A phenylalanine sits next to an isoleucine on a helical stretch of this target, forming a greasy patch with charged residues around its rim. The target is the Arf-GAP domain of cnt-1 (Arf-GAP with ANK repeat and PH domain-containing protein) from Caenorhabditis elegans, and the binder is a 121-residue nanobody. All structures and binding outcomes here are computed, not measured.

Target sequence: TTAFEQVRRVPGNEVCADCGSPAPKWVSINLGVVLCIECSGAHRSLGVQTSKVRSLCMDSIDNELRDVLLALGNRQVNEIFLAHLPPADSIVPPQINEKSARPAREAWIKAKYVERRFAVAEDTRA

Starting nanobody: QWQLVESGGGLVQAGGSLRLSCTASGFLSNVLFVGWYRQTAGNEREWVALINRNGRLLYADSVKGRFTISRDNAKNTVYLQMNSLKPEDTAVYYCTALLLRLRLSELEYYWGQGTPVTVSS

Folding the sequences together gives this model.
């Protein structure tokens, strides 16, 4: 679709936000990340309160959501969730890649988004 | 609470310029973008110009080449320079930020109170 073509051109959306797999076709509309099919499945296991997954190819994306996604992108969302990564040999759980099995994907995705192990500090004033 | 305060609106003749300012009450590391939306009577708010946390600038087609968004991080302030104004630019302009509410797993908009801009023909 036109929305899919526009969103995939946003810097960082060339690859899945979580595993780096090329040409991701799924999105978490509440987290603002574009995902491959395997990581989208791991996101679904977190529940809709944590991640609301849609297909960029098959689901309709209204203009307001599209405009938000065009302004976001995996790069800047990852800067929030991965702001405090330790050196690569010290990261726990290990980062995943496109060949990682489902349990590894779930562990990483849970650490990243649910435990927010590496995220910026959230301001409590708002 | 975290707030956005905008200023700089007013009445201007077509072809004129205005500069809008928006100051945030503090820095928030989970802000994804800051910018400007506008609303004409009877219509939904529409985005105008945004600057994301990486410095990427986005403009609505209707304002490209005429409006410029910029940021002064030391002052927590975003500016919208509006040149070559047209009557169709008449609207209430809102400073807007989008935040990622980490614990809620939500994208949340924050809005200023709005500053009216009227462009007379």
């Amino acid at each position: 679709t036109t929305a899919f073509e526009q969103v995939r051109r946003v810097p960082g959306n060339e690859v899945c936000a979580d595993c780096g797999s090329p040409a991701p076709k799924w999105v978490s509309i509440n987290l603002g990340v574009v995902l491959c099919i395997e990581c989208s499945g791991a996101h679904r296991s977190l529940g809709v309160q944590t991640s609301k997954v849609r297909s960029l190819c098959m689901d309709s994306i209204d203009n307001e959501l599209r405009d938000v996604l065009l302004a976001l992108g995996n790069r800047q969302v990852n800067e929030i969730f991965l702001a405090h990564l330790p050196p690569a040999d010290s990261i726990v759980p290990p980062q995943i890649n496109e060949k990682s099995a489902r349990p590894a994907r779930e562990a990483w995705i849970k650490a990243k988004y649910v435990e927010r192990r590496f995220a910026v500090a959230e301001d409590t004033r708002a | 609470q975290w707030q956005l305060v905008e200023s700089g609106g007013g009445l201007v003749q077509a072809g004129g310029s205005l500069r809008l300012s928006c100051t945030a009450s503090g820095f928030l590391s989970n802000v994804l973008f800051v910018g400007w939306y506008r609303q004409t009577a009877g219509n939904e708010r529409e985005w105008v110009a945004l600057i994301n946390r990486n410095g990427r600038l986005l403009y609505a087609d209707s304002v490209k080449g005429r409006f410029t968004i910029s940021r002064d991080n030391a002052k927590n302030t975003v500016y919208l320079q509006m040149n070559s104004l047209k009557p169709e630019d008449t609207a209430v302009y809102y400073c807007t930020a989008l935040l990622l509410r980490l614990r809620l797993s939500e994208l949340e908009y924050y809005w200023g109170q709005g500053t009216p801009v009227t462009v007379s023909s």

Numbering is sequential along each chain, not an antibody scheme. Each round mutates the template, meaning the best design so far.

Round 1 is S105V in CDR3, and the variant is predicted to bind worse than the template. The backbone hydrogen bond to target N30 survives, but the side chain trades target T50 for target L31. Elsewhere, binder F33 and L98 lose touch with target L72. Beta-branched valine may shift the loop without burying enough surface to compensate. Serine stays.

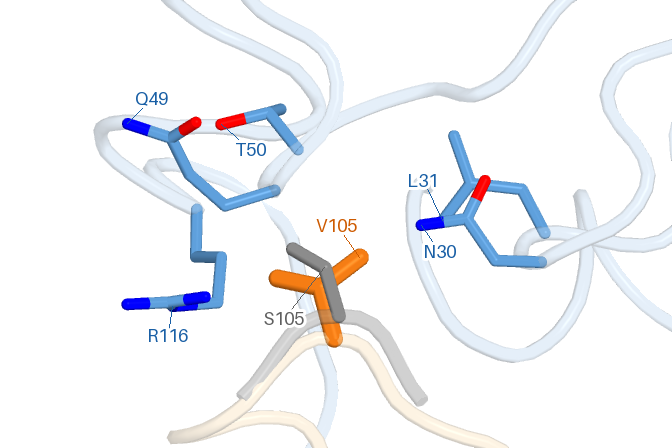
S105V, with the old side chain in gray, the new one in orange, and target residues including N30, L31 and T50 in blue. These views use one predicted model apiece and draw its polar contacts as dashes; a bond that most other predictions lack is treated as absent in the text.

Round 2 combines L100R/Y109F/Y110V in CDR3, and the model expects diminished binding. Leucine 100 lay against target I80 and F81. Arginine keeps F81 and hydrogen bonds to the backbone of target L31, but gives up I80. Position 109 still meets target V68, while 110 loses a faint contact with target A126. A charge on the greasy patch is a plausible cost, though the mutations aren't separated here. None is kept.

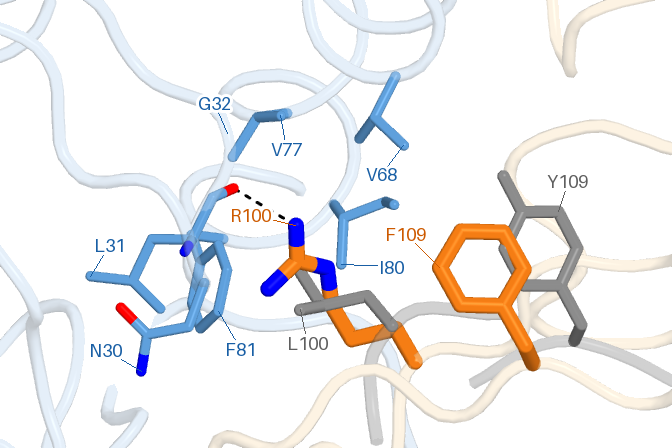
L100R and Y109F near target L31, V68, I80 and F81.

Round 3 makes F27Y/R53S/L100N, one mutation per CDR, and binding would probably be severely compromised. The variant can't be placed reliably on the target, so only the old contacts offer clues. Binder F27 merely grazed target D123, but R53 formed a salt bridge with target E79, and L100 covered target I80 and F81. Short polar replacements could well forfeit both the charge pair and the hydrophobic cover. The template stands.

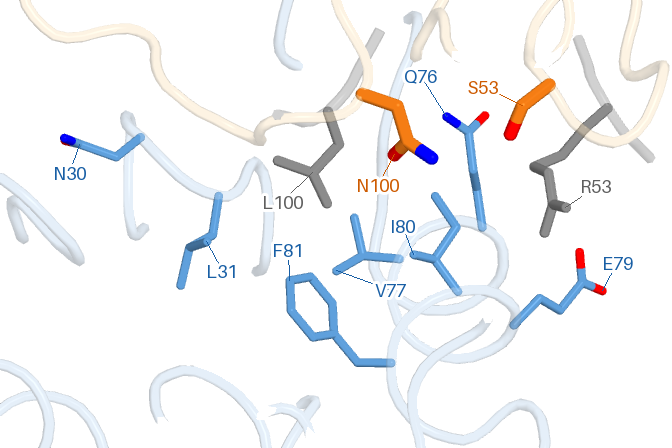
L100N and R53S with target Q76, E79, I80 and F81.

Round 4 is S105F, which comes out as affinity-enhancing in the prediction. Like serine, phenylalanine contacts target T50 and makes the backbone hydrogen bond to target N30, but it also reaches target L31 and V114. The ring seems to cover nonpolar surface that serine cannot, outweighing the contacts that binder L98 and L107 lose with target L72. This becomes the template.

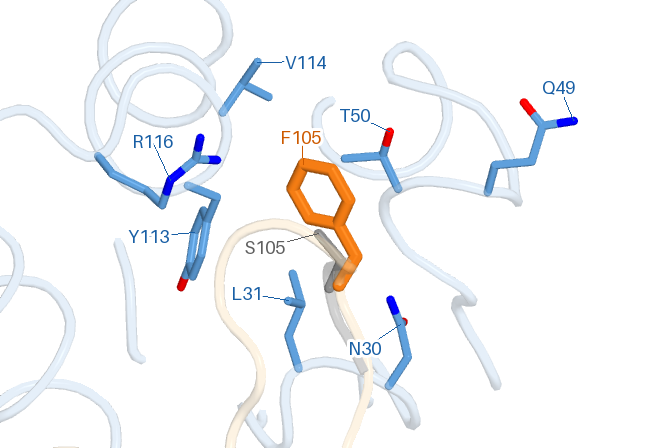
S105F among target N30, L31, T50 and V114.

Round 5 tries L102Y in CDR3, which is predicted to make the nanobody far worse at holding the target. Leucine nestled among target I80, F81, R116 and E122, with its backbone hydrogen bonded to E122. No dependable bound structure emerges for tyrosine. Its larger ring and hydroxyl may not fit that space, so leucine stays.

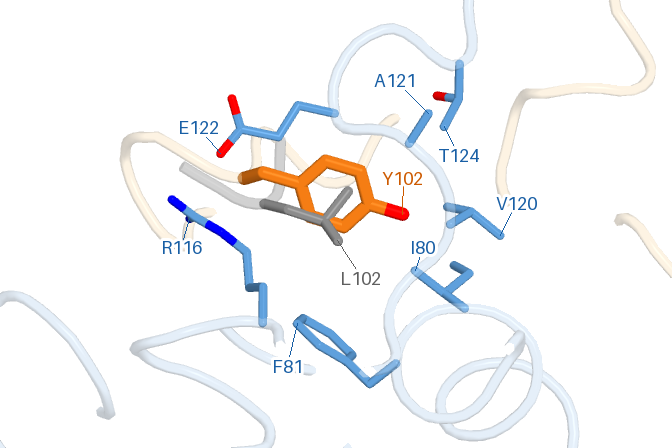
L102Y beside target I80, F81, R116 and E122.

Round 6 is F33V/F105H/Y109F, and from what the model says, it likely diminishes binding a great deal. In CDR1, valine 33 keeps target A71 but loses L72. Histidine 105 gains a hydrogen bond to the backbone of target Y113 and drops V114, while position 109 firms up a marginal contact with target V68. Reduced nonpolar coverage at 33 and 105 could explain the result, but this round can't apportion the blame. The set is discarded.

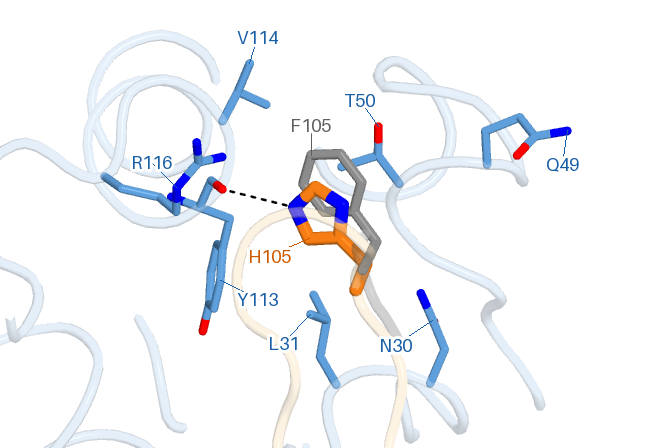
F105H with target L31, T50, Y113 and V114.

Round 7 puts R103H/F105R/L107T into CDR3, and according to the prediction this variant binds far worse than the template. Binder R103 lay against target R116 despite their like charges, F105 covered target L31, T50 and V114, and L107 touched target N30. The new arrangement is too uncertain to read. Any relief from charge repulsion is perhaps swamped by making the hydrophobic positions polar. Nothing carries forward.

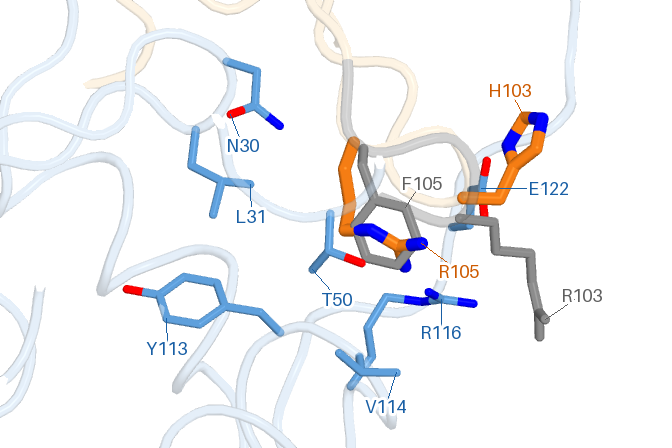
F105R and R103H near target L31, T50, V114, R116 and E122.

Round 8 is N54Y in CDR2, for which the model expects sharply diminished binding. Asparagine hydrogen bonded to target E79. Tyrosine keeps that bond, adds one to the backbone of target R75, and lies along R75, Q76 and E79. Nearby, however, binder F33, N52 and R53 lose their packing against target L72, Q76 and I80, respectively. The ring may gain its contacts by displacing its neighbors. The template is unchanged.

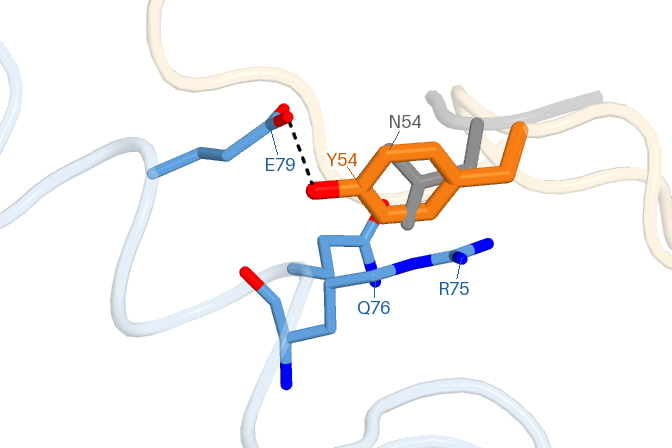
N54Y alongside target R75, Q76 and E79.

Round 9 makes R53Q, also in CDR2, and binding would probably suffer badly. Arginine paired with target E79 and rested against target Q76 and I80, with a backbone hydrogen bond to Q76. The glutamine variant yields no trustworthy complex. Being shorter and neutral, glutamine cannot form the salt bridge, which suggests that charge, reach or both matter here. Arginine stays.

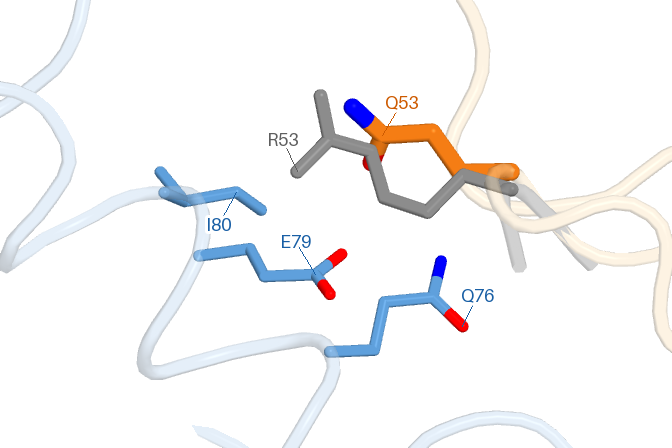
R53Q with target Q76, E79 and I80.

Round 10 tests Y109F alone, and the computed verdict is mildly affinity-enhancing. Tyrosine only brushed target V68 in the template, whereas phenylalanine settles against it. Removing the hydroxyl plausibly suits that nonpolar neighbor. This also suggests that the other mutations drove the losses in rounds 2 and 6. The template now carries S105F/Y109F.

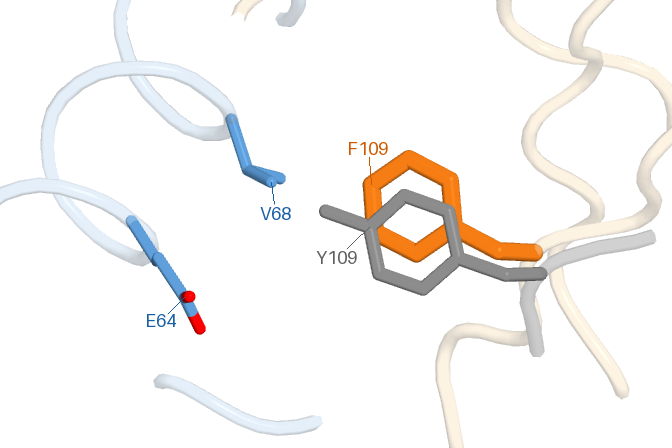
Y109F near target E64 and V68.

Round 11 is V31L/N54Y/E106R, spanning all three CDRs, and it is predicted to make the nanobody slightly better at holding the target. Leucine 31 just reaches target I80, where valine had no stable contact. Tyrosine 54 exchanges asparagine's hydrogen bond to target E79 for packing against target R75 and Q76. Position 106 skims target N30 either way. Binder L107 also regains target L72, and Y110 settles onto target A126.

N54Y fared very differently alone in round 8, so its effect appears to depend on the surrounding sequence. The contacts don't clearly explain why, and no single mutation can take the credit. All three join the template.

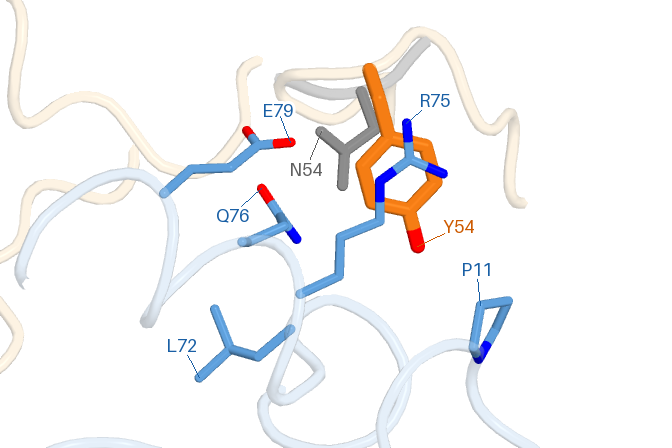
N54Y with target P11, L72, R75, Q76 and E79.

Round 12 tries Y110W in CDR3, which the model says likely has little effect on binding. Tyrosine rested on target A126, while tryptophan finds no lasting partner. Binder R101 loses a salt bridge to target E122, but other contacts appear, including binder Y54 with target P11. These shifts may cancel, and A126, at the very end of the chain, may offer little grip anyway. Tyrosine stays.

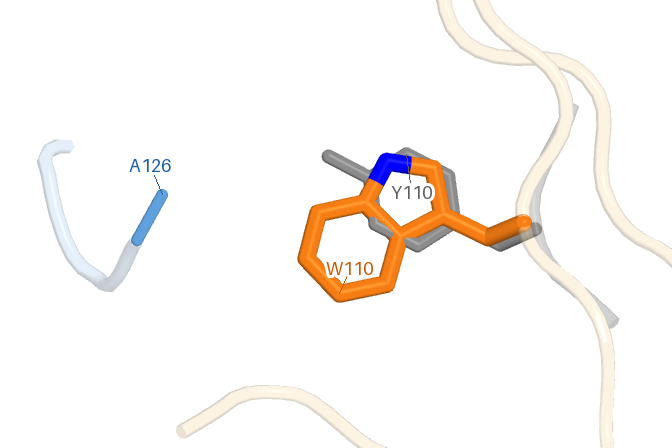
Y110W beside target A126.

Round 13 is F105N, and the variant is predicted to bind far worse than the template. Asparagine retains the backbone hydrogen bond to target N30 and the contact with target L31, but loses T50 and V114. Valine made the same limited contacts in round 1, which supports the idea that this position benefits from a large ring spanning the patch. Phenylalanine stays.

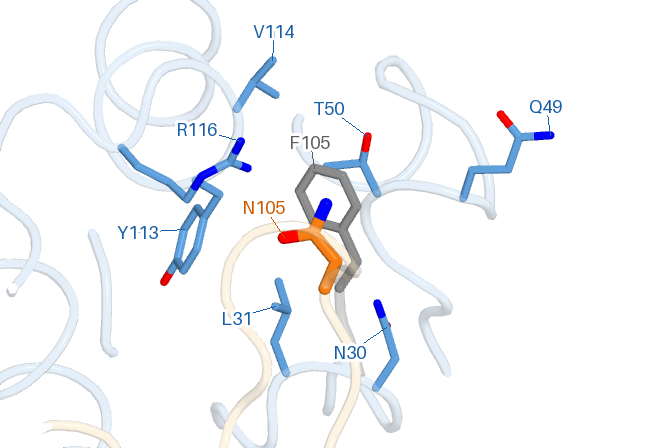
F105N among target N30, L31, T50 and V114.

Round 14 tests F33V alone, and the model expects much weaker binding. As in round 6, valine touches target A71 but falls short of L72. Other CDR1 contacts go too: binder L28 leaves target D123, and S29 leaves target V120 and A121. The ring may both cover the helix and help position its own loop. F33V could therefore account for much of the loss in round 6, leaving the effect of F105H unresolved. The mutation is dropped.

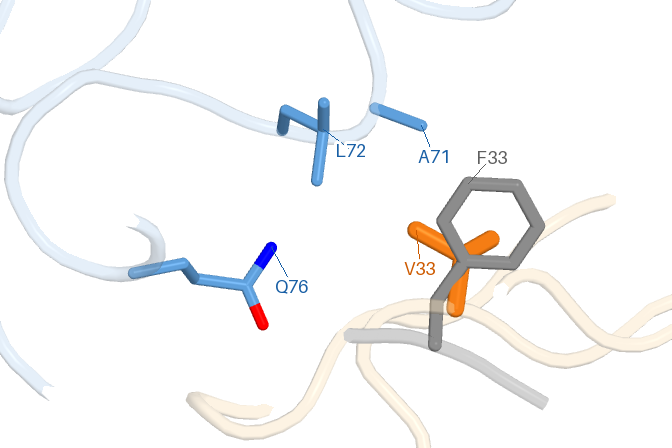
F33V with target A71, L72 and Q76.

The best design overall is the one from round 11, V31L/N54Y/S105F/E106R/Y109F. It is predicted to bind far better than the starting nanobody, and its interface is modelled with confidence.

Final sequence: QWQLVESGGGLVQAGGSLRLSCTASGFLSNLLFVGWYRQTAGNEREWVALINRYGRLLYADSVKGRFTISRDNAKNTVYLQMNSLKPEDTAVYYCTALLLRLRLFRLEFYWGQGTPVTVSS

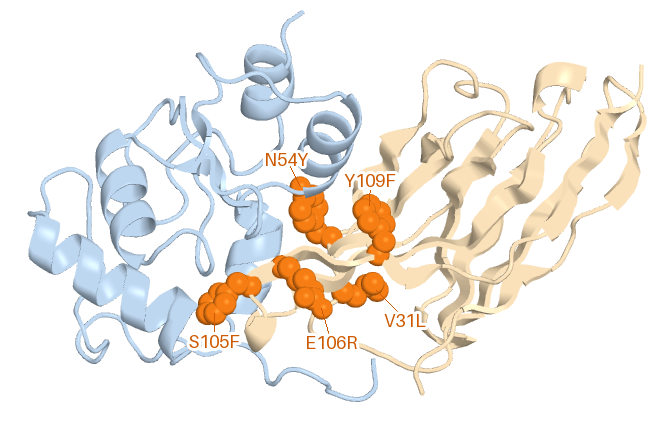
The whole final complex, with the target in pale blue, the binder in pale orange, and side chains that differ from the start as orange spheres.

For this target, the predictions favor broad hydrophobic coverage backed by a well-placed charge. That means phenylalanine at binder position 105 spanning target L31, T50 and V114, phenylalanine at 33 over target A71 and L72, and arginine at 53 paired with target E79. Target I80 and F81 appear best served by leucines at binder 100 and 102, although 100 is only ever changed alongside other positions. Phenylalanine at 109 adds a small predicted gain against target V68, and 110 accepts either tyrosine or tryptophan.

The predictions argue against small side chains at binder 33 or 105, a neutral residue at 53, tyrosine at 102 and, more tentatively, polar or charged residues at 100. They support tyrosine at 54 only in the company of V31L/E106R on the S105F/Y109F background, so a mutation that adds contacts of its own still has to be judged by what happens to its neighbors.